# A nanobody interface on a DUF3168 domain-containing protein

The surface this nanobody covers on its target, a DUF3168 domain-containing protein, consists of β-strands bordered by loops and an N-terminal helix. All structures and binding effects described here are computed rather than measured.

Target sequence: MNQITTQLNRIIARLKLNEKLSKVKFIREHGNHSAEVNLTEFLAVVAVTDTSLSKKFVGDYLSPTVKGERFVAKVQIFVYAPSSENGNGLSEVTCEILQGLKKADTEKIIYDTSVSAIDFDNDMNAIYRKVEFTMEFCLCEEV

Starting nanobody: EVQLVESGGGLVQAGGSLRLSCVASGIAYGLNAMAWYRQPPGNERDWVATIVDEMLLYADSVKGRFTVSRDNAKNTLYLQMNSLEPEDTATYYCWDFWNRIWGQGTLVTVSS

Residues are numbered sequentially along each chain, not by an antibody scheme. Each candidate carries mutations in the binder and is compared with the template, the best design up to that point.

## 1. G30Q+L57M

According to the prediction, the G30Q+L57M variant binds the target more weakly than the starting template. In CDR1, Q30 loses the backbone hydrogen bond that glycine makes with target K108. In CDR2, M57 keeps target V66 but exchanges S63 for L62. The lost bond may contribute to the decline.

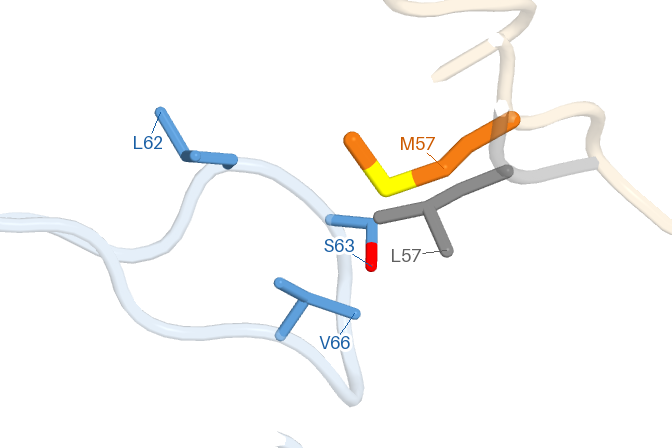
L57M beside target L62, S63 and V66, with the old side chain gray, the new one orange and target residues blue. In every panel, a dashed line is a polar contact in that particular model; the discussion ignores those that don't recur across predictions.

## 2. T50L+W98I

After T50L+W98I, the binder is expected to bind far more loosely. No reliable pose emerges. In the template, T50 of CDR2 hydrogen-bonds to the backbone of target L62, and W98 of CDR3 lies against target F57, R70 and C138. Removing either the hydroxyl or the broad ring could be responsible.

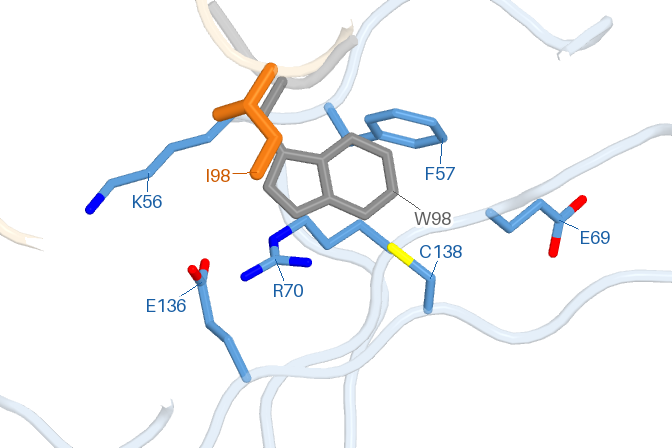
W98I near target F57, R70 and C138.

## 3. A33W+F97I

With A33W+F97I, predicted affinity rises, and this candidate becomes the template. Where A33 of CDR1 makes no lasting contact, tryptophan rests against target F57, L62, G68, E69, R70 and C138 and hydrogen-bonds to E136. In CDR3, I97 only grazes the target F57 and L62 that phenylalanine covers. The indole plausibly fills an unused space, outweighing several backbone hydrogen bonds lost nearby.

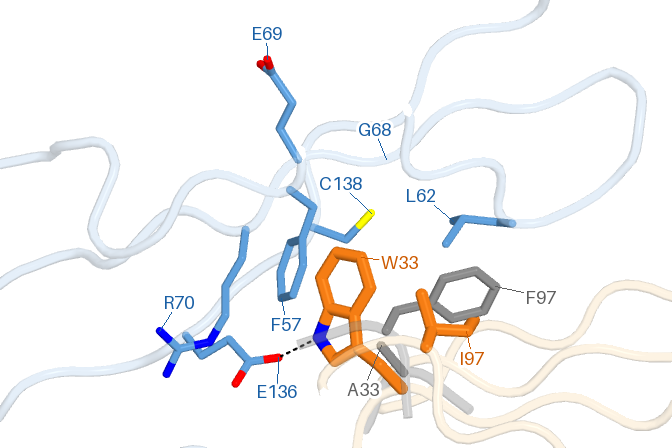
A33W+F97I among target F57, L62, R70, E136 and C138.

## 4. W33Y+W98M

Once W33Y+W98M is introduced, the modelled interaction weakens sharply. Y33 retains four packing partners but loses target G68, E69 and the bond to E136. M98 still meets target F57 and R70. Smaller side chains probably cover this surface less completely.

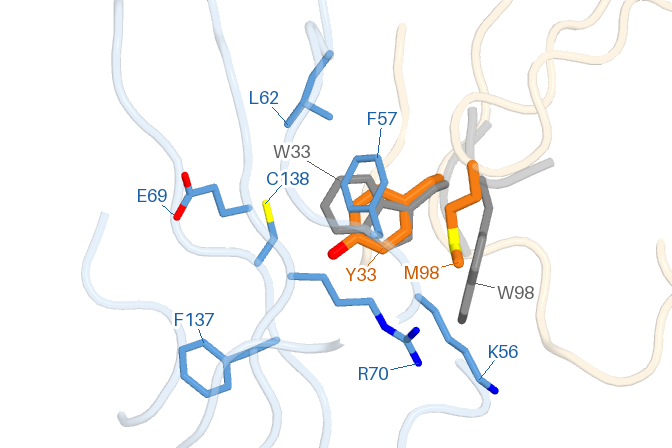
W33Y+W98M near target F57, L62, R70 and C138.

## 5. T50I+I97V

The T50I+I97V variant is predicted to bind much less well than the template. Its pose is too uncertain to assign contacts. I97 is marginal to the interface, so suspicion falls on position 50, where isoleucine keeps threonine's branching but cannot hydrogen-bond to the backbone of target L62.

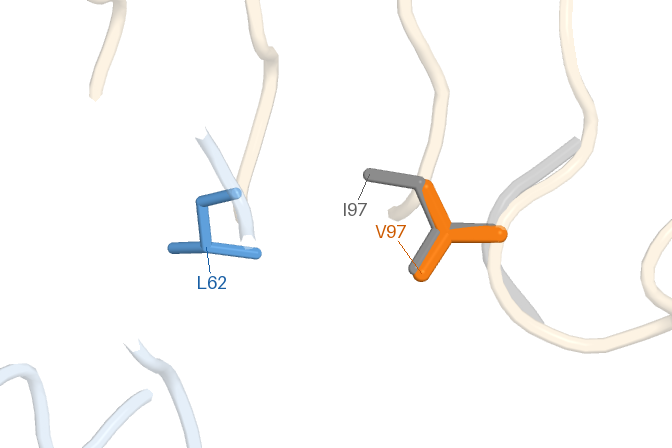
I97V near target L62, with the variant laid onto the template's pose.

## 6. T50I+L57K

After T50I+L57K, binding is expected to be far looser. Again no dependable pose forms. Lysine brings a charge to where L57 meets the nonpolar target L62 and V66, but the loss of the T50 hydroxyl is what this candidate shares with the two earlier ones that lack a pose.

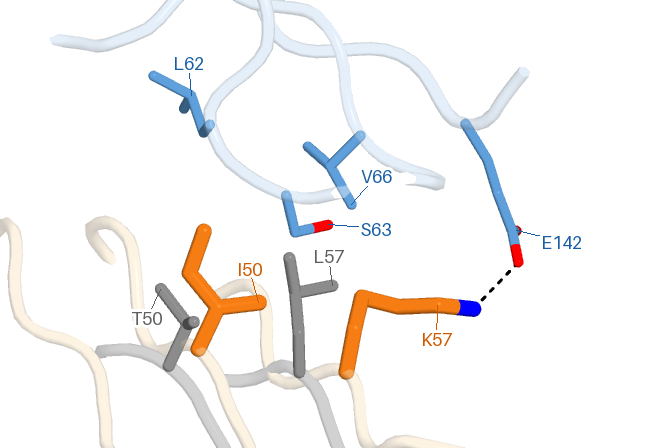
T50I+L57K near target L62, S63 and V66.

## 7. I97V+R100M

The mutations I97V+R100M lower the computed affinity. V97 remains peripheral, while M100 in CDR3 forfeits arginine's salt bridge with target D60 and finds no stable partner. Binder W33 and framework W47 also lose their hydrogen bonds. The missing charge pair is a plausible cause.

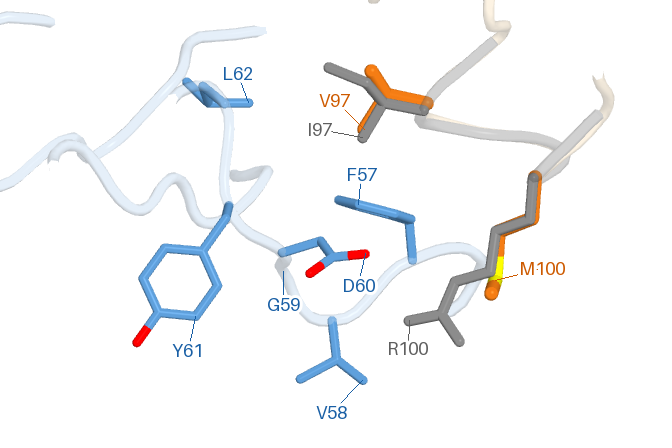
I97V+R100M near target F57, D60, Y61 and L62.

## 8. G30V+D53T

Once G30V+D53T is introduced, the predicted interaction persists essentially unaltered, and the template stays. V30 rests on target K108, which glycine now only brushes. In CDR2, T53 keeps target I109, replaces aspartate's like-charge approach to E136 with packing, and hydrogen-bonds to Q7. These contacts look favorable and do not explain the lack of gain.

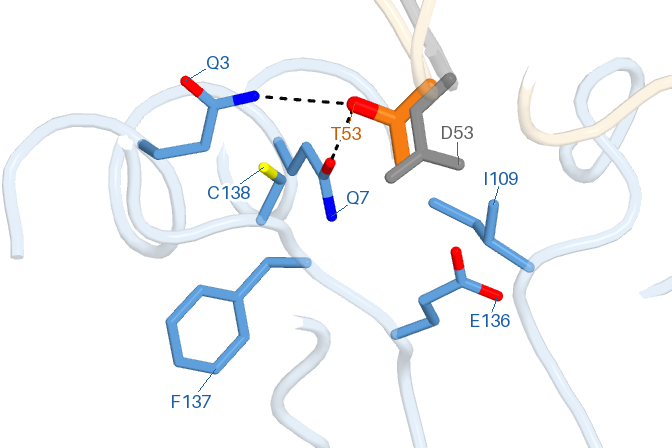
D53T near target Q7, I109 and E136.

## 9. M55F+L57F

According to the prediction, M55F+L57F binds less well than the template. The ring at CDR2 position 55 leaves target C140 for Q3, and that at position 57 keeps target V66 but loses L62. Binder W47 also loses its bond to the backbone of target L62. Two rigid rings may fit these strands poorly.

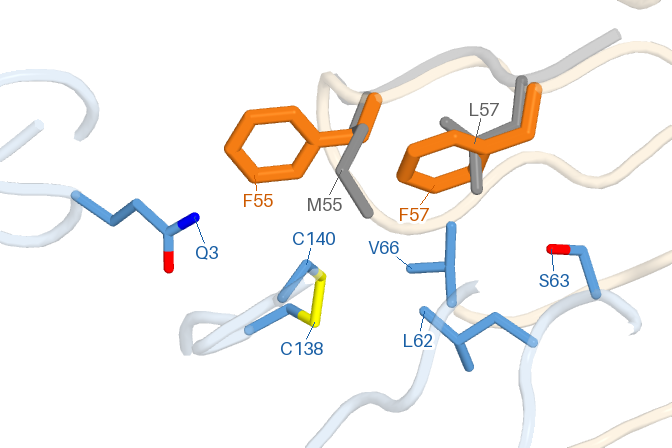
M55F+L57F near target Q3, L62, V66 and C140.

## 10. D53T+M55I

After D53T+M55I, the binder is predicted to bind more tightly, and both mutations enter the template. T53 again reaches target Q7 and removes a negative charge beside E136. I55 contacts target C138 as well as methionine's partner, C140. Since D53T gives no net gain alongside G30V, this nonpolar packing may matter, though neither mutation is tested alone.

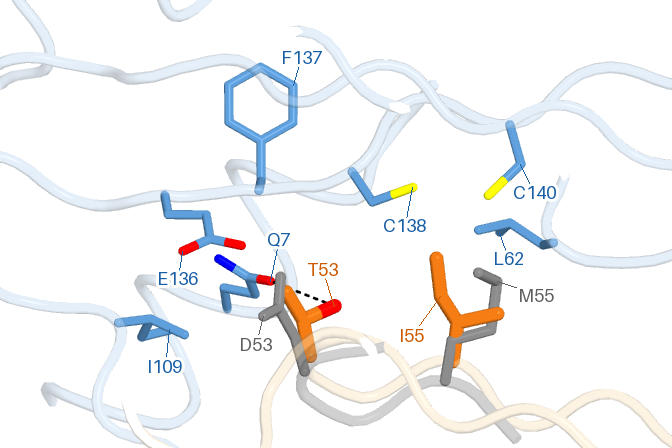
D53T+M55I near target Q7, E136, C138 and C140.

## 11. W33Q+T53S

With W33Q+T53S, modelled affinity falls steeply. Q33 merely grazes target R70, giving up tryptophan's broad footprint. S53 keeps the bond to target Q7 but no longer packs against I109 or E136, and binder I55 leaves both target cysteines. Polar groups seem a poor substitute for the lost packing.

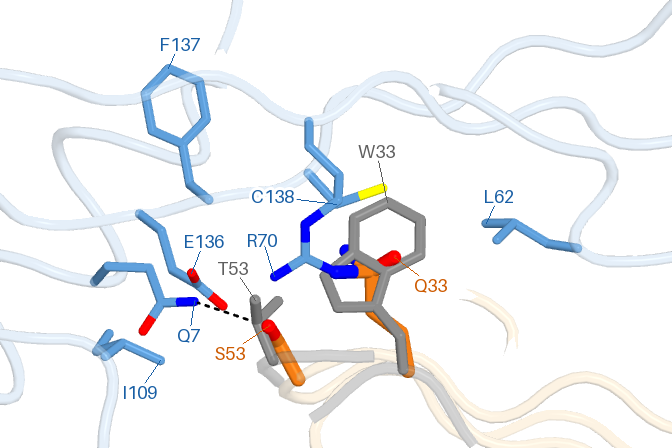
W33Q+T53S near target Q7, R70, I109 and E136.

## 12. E54K+R100Y

Once E54K+R100Y is introduced, the computed interaction weakens greatly. In CDR2, E54 forms a salt bridge with target R10, whereas lysine sets a like charge beside it while pairing with target E107. Y100 lies on target F57 but cannot replace the salt bridge with D60. The new contacts apparently compensate for too little.

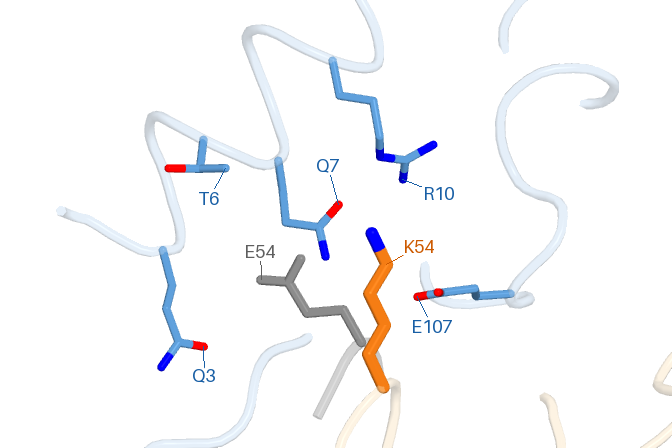
E54K near target R10 and E107.

## 13. Y29R+E54S

The Y29R+E54S variant is predicted to bind better than the template, and replaces it. In CDR1, R29 barely reaches target K108, much like tyrosine. S54 exchanges the salt bridge with target R10 for a hydrogen bond. The contacts do not explain the gain, but suggest that this salt bridge is dispensable.

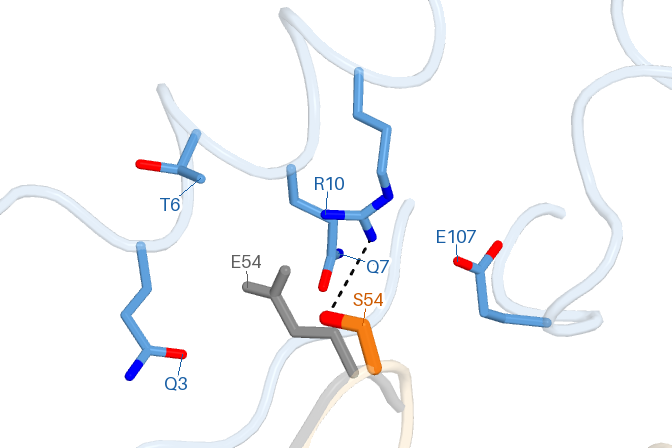
E54S near target Q7, R10 and E107.

## 14. G30Y+V52F

After G30Y+V52F, the binder is expected to hold the target far more loosely. Y30 settles against target K108, and F52 in CDR2 adds target R70 to valine's L62 and C138. However, binder W33 loses target G59, L62 and G68, suggesting that the new phenyl ring crowds it.

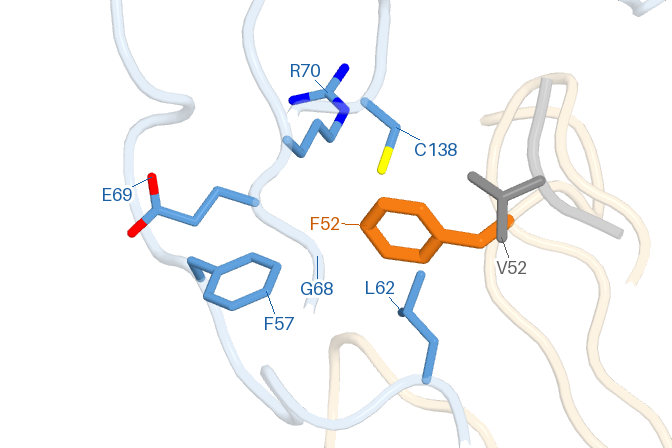
V52F near target L62, R70 and C138.

## 15. W33A+S54D

The mutations W33A+S54D cause a large drop in predicted affinity. D54 restores a salt bridge with target R10, but A33 makes no persistent contact. The pose shifts, and binder T53 and I55 lose packing partners. This fits a role for tryptophan as the anchor.

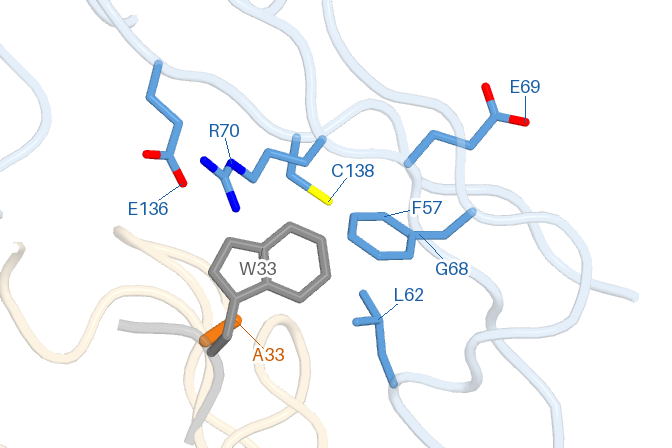
W33A near target F57, L62, R70, E136 and C138.

## 16. T53N+I55R

Once T53N+I55R is introduced, the modelled interaction is about as strong as before, and the template is retained. N53 lies against target I109 and E136, as threonine does. R55 loses target C138 but keeps C140, perhaps through its aliphatic stem, so a branched nonpolar residue appears not to be essential here.

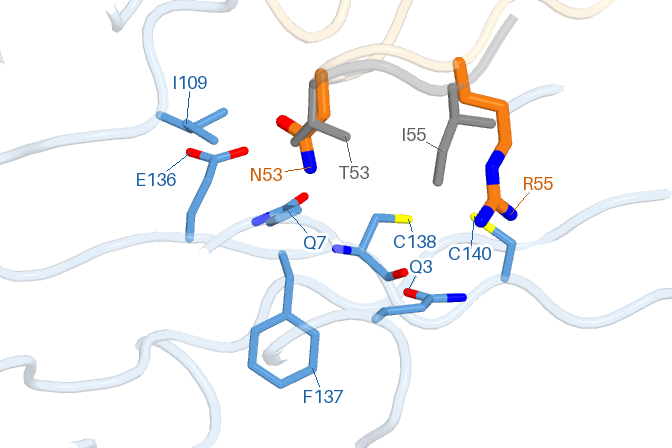
T53N+I55R near target I109, E136, C138 and C140.

## 17. G30I+T53L

According to the prediction, G30I+T53L binds more weakly than the template. I30 meets target K108, while L53 moves from target I109 toward F137 and C138, still touching E136. Binder N32 loses its hydrogen bond to target E136, possibly because leucine disturbs this polar corner.

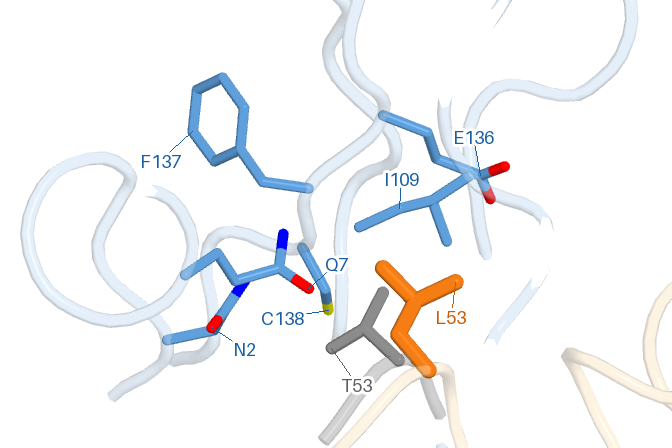
T53L near target I109, E136, F137 and C138.

## 18. N32Q+S54G

After N32Q+S54G, binding is expected to be looser. The longer Q32 in CDR1 hydrogen-bonds to the backbone of target E107 instead of to E136, and G54 has no hydroxyl for target R10. Either lost bond could account for the decline.

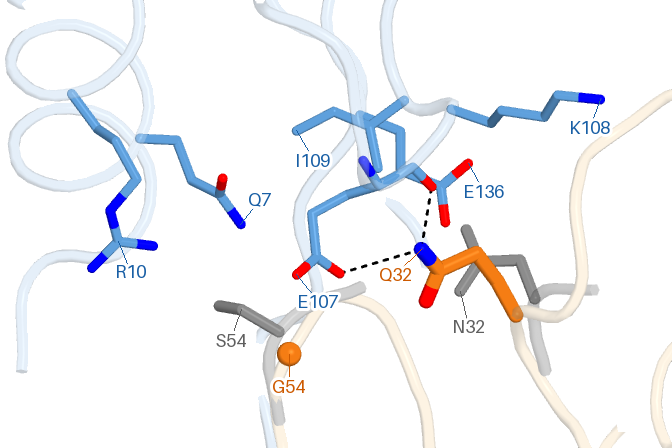
N32Q+S54G near target R10, E107 and E136.

## What the predictions favor

The best design is candidate 13, which carries Y29R+A33W+D53T+E54S+M55I+F97I. It has a confidently modelled interface and is predicted to bind far better than the starting nanobody.

Final sequence: EVQLVESGGGLVQAGGSLRLSCVASGIARGLNWMAWYRQPPGNERDWVATIVTSILLYADSVKGRFTVSRDNAKNTLYLQMNSLEPEDTATYYCWDIWNRIWGQGTLVTVSS

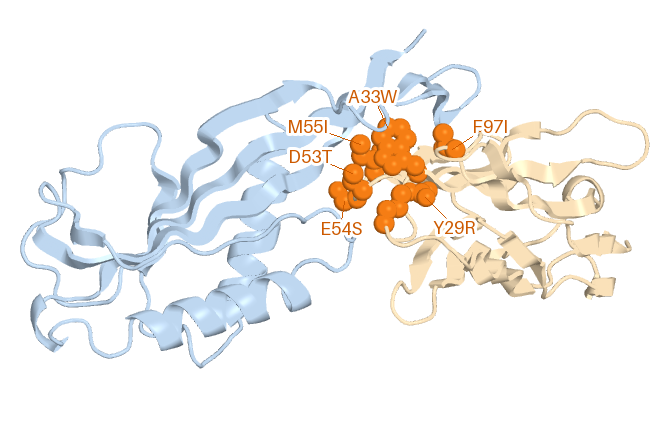
The final complex, with the target pale blue, the binder pale orange and side chains that differ from the start as orange spheres.

Because mutations come in pairs, individual preferences remain inferences. The predictions favor a tryptophan at binder position 33, spanning target F57, L62, R70 and C138 and hydrogen-bonding to E136. Around it, they favor a compact V52, a broad W98 and aliphatic residues at 55 and 57 against the target's cysteines, L62 and V66, although arginine is tolerated at 55. Binder T50 and W47 hydrogen-bond to the backbone of target L62.

At the margins, the models favor binder N32 bonding to target E136, a small neutral polar residue at 53, serine at 54 facing target R10, and R100 paired with target D60. Enlarging binder G30 brings no predicted gain. The changes to avoid are shrinking either tryptophan at 33 or 98, making position 50 purely nonpolar, placing rings at 52, 55 or 57, setting a positive charge beside target R10, and removing the one that faces target D60.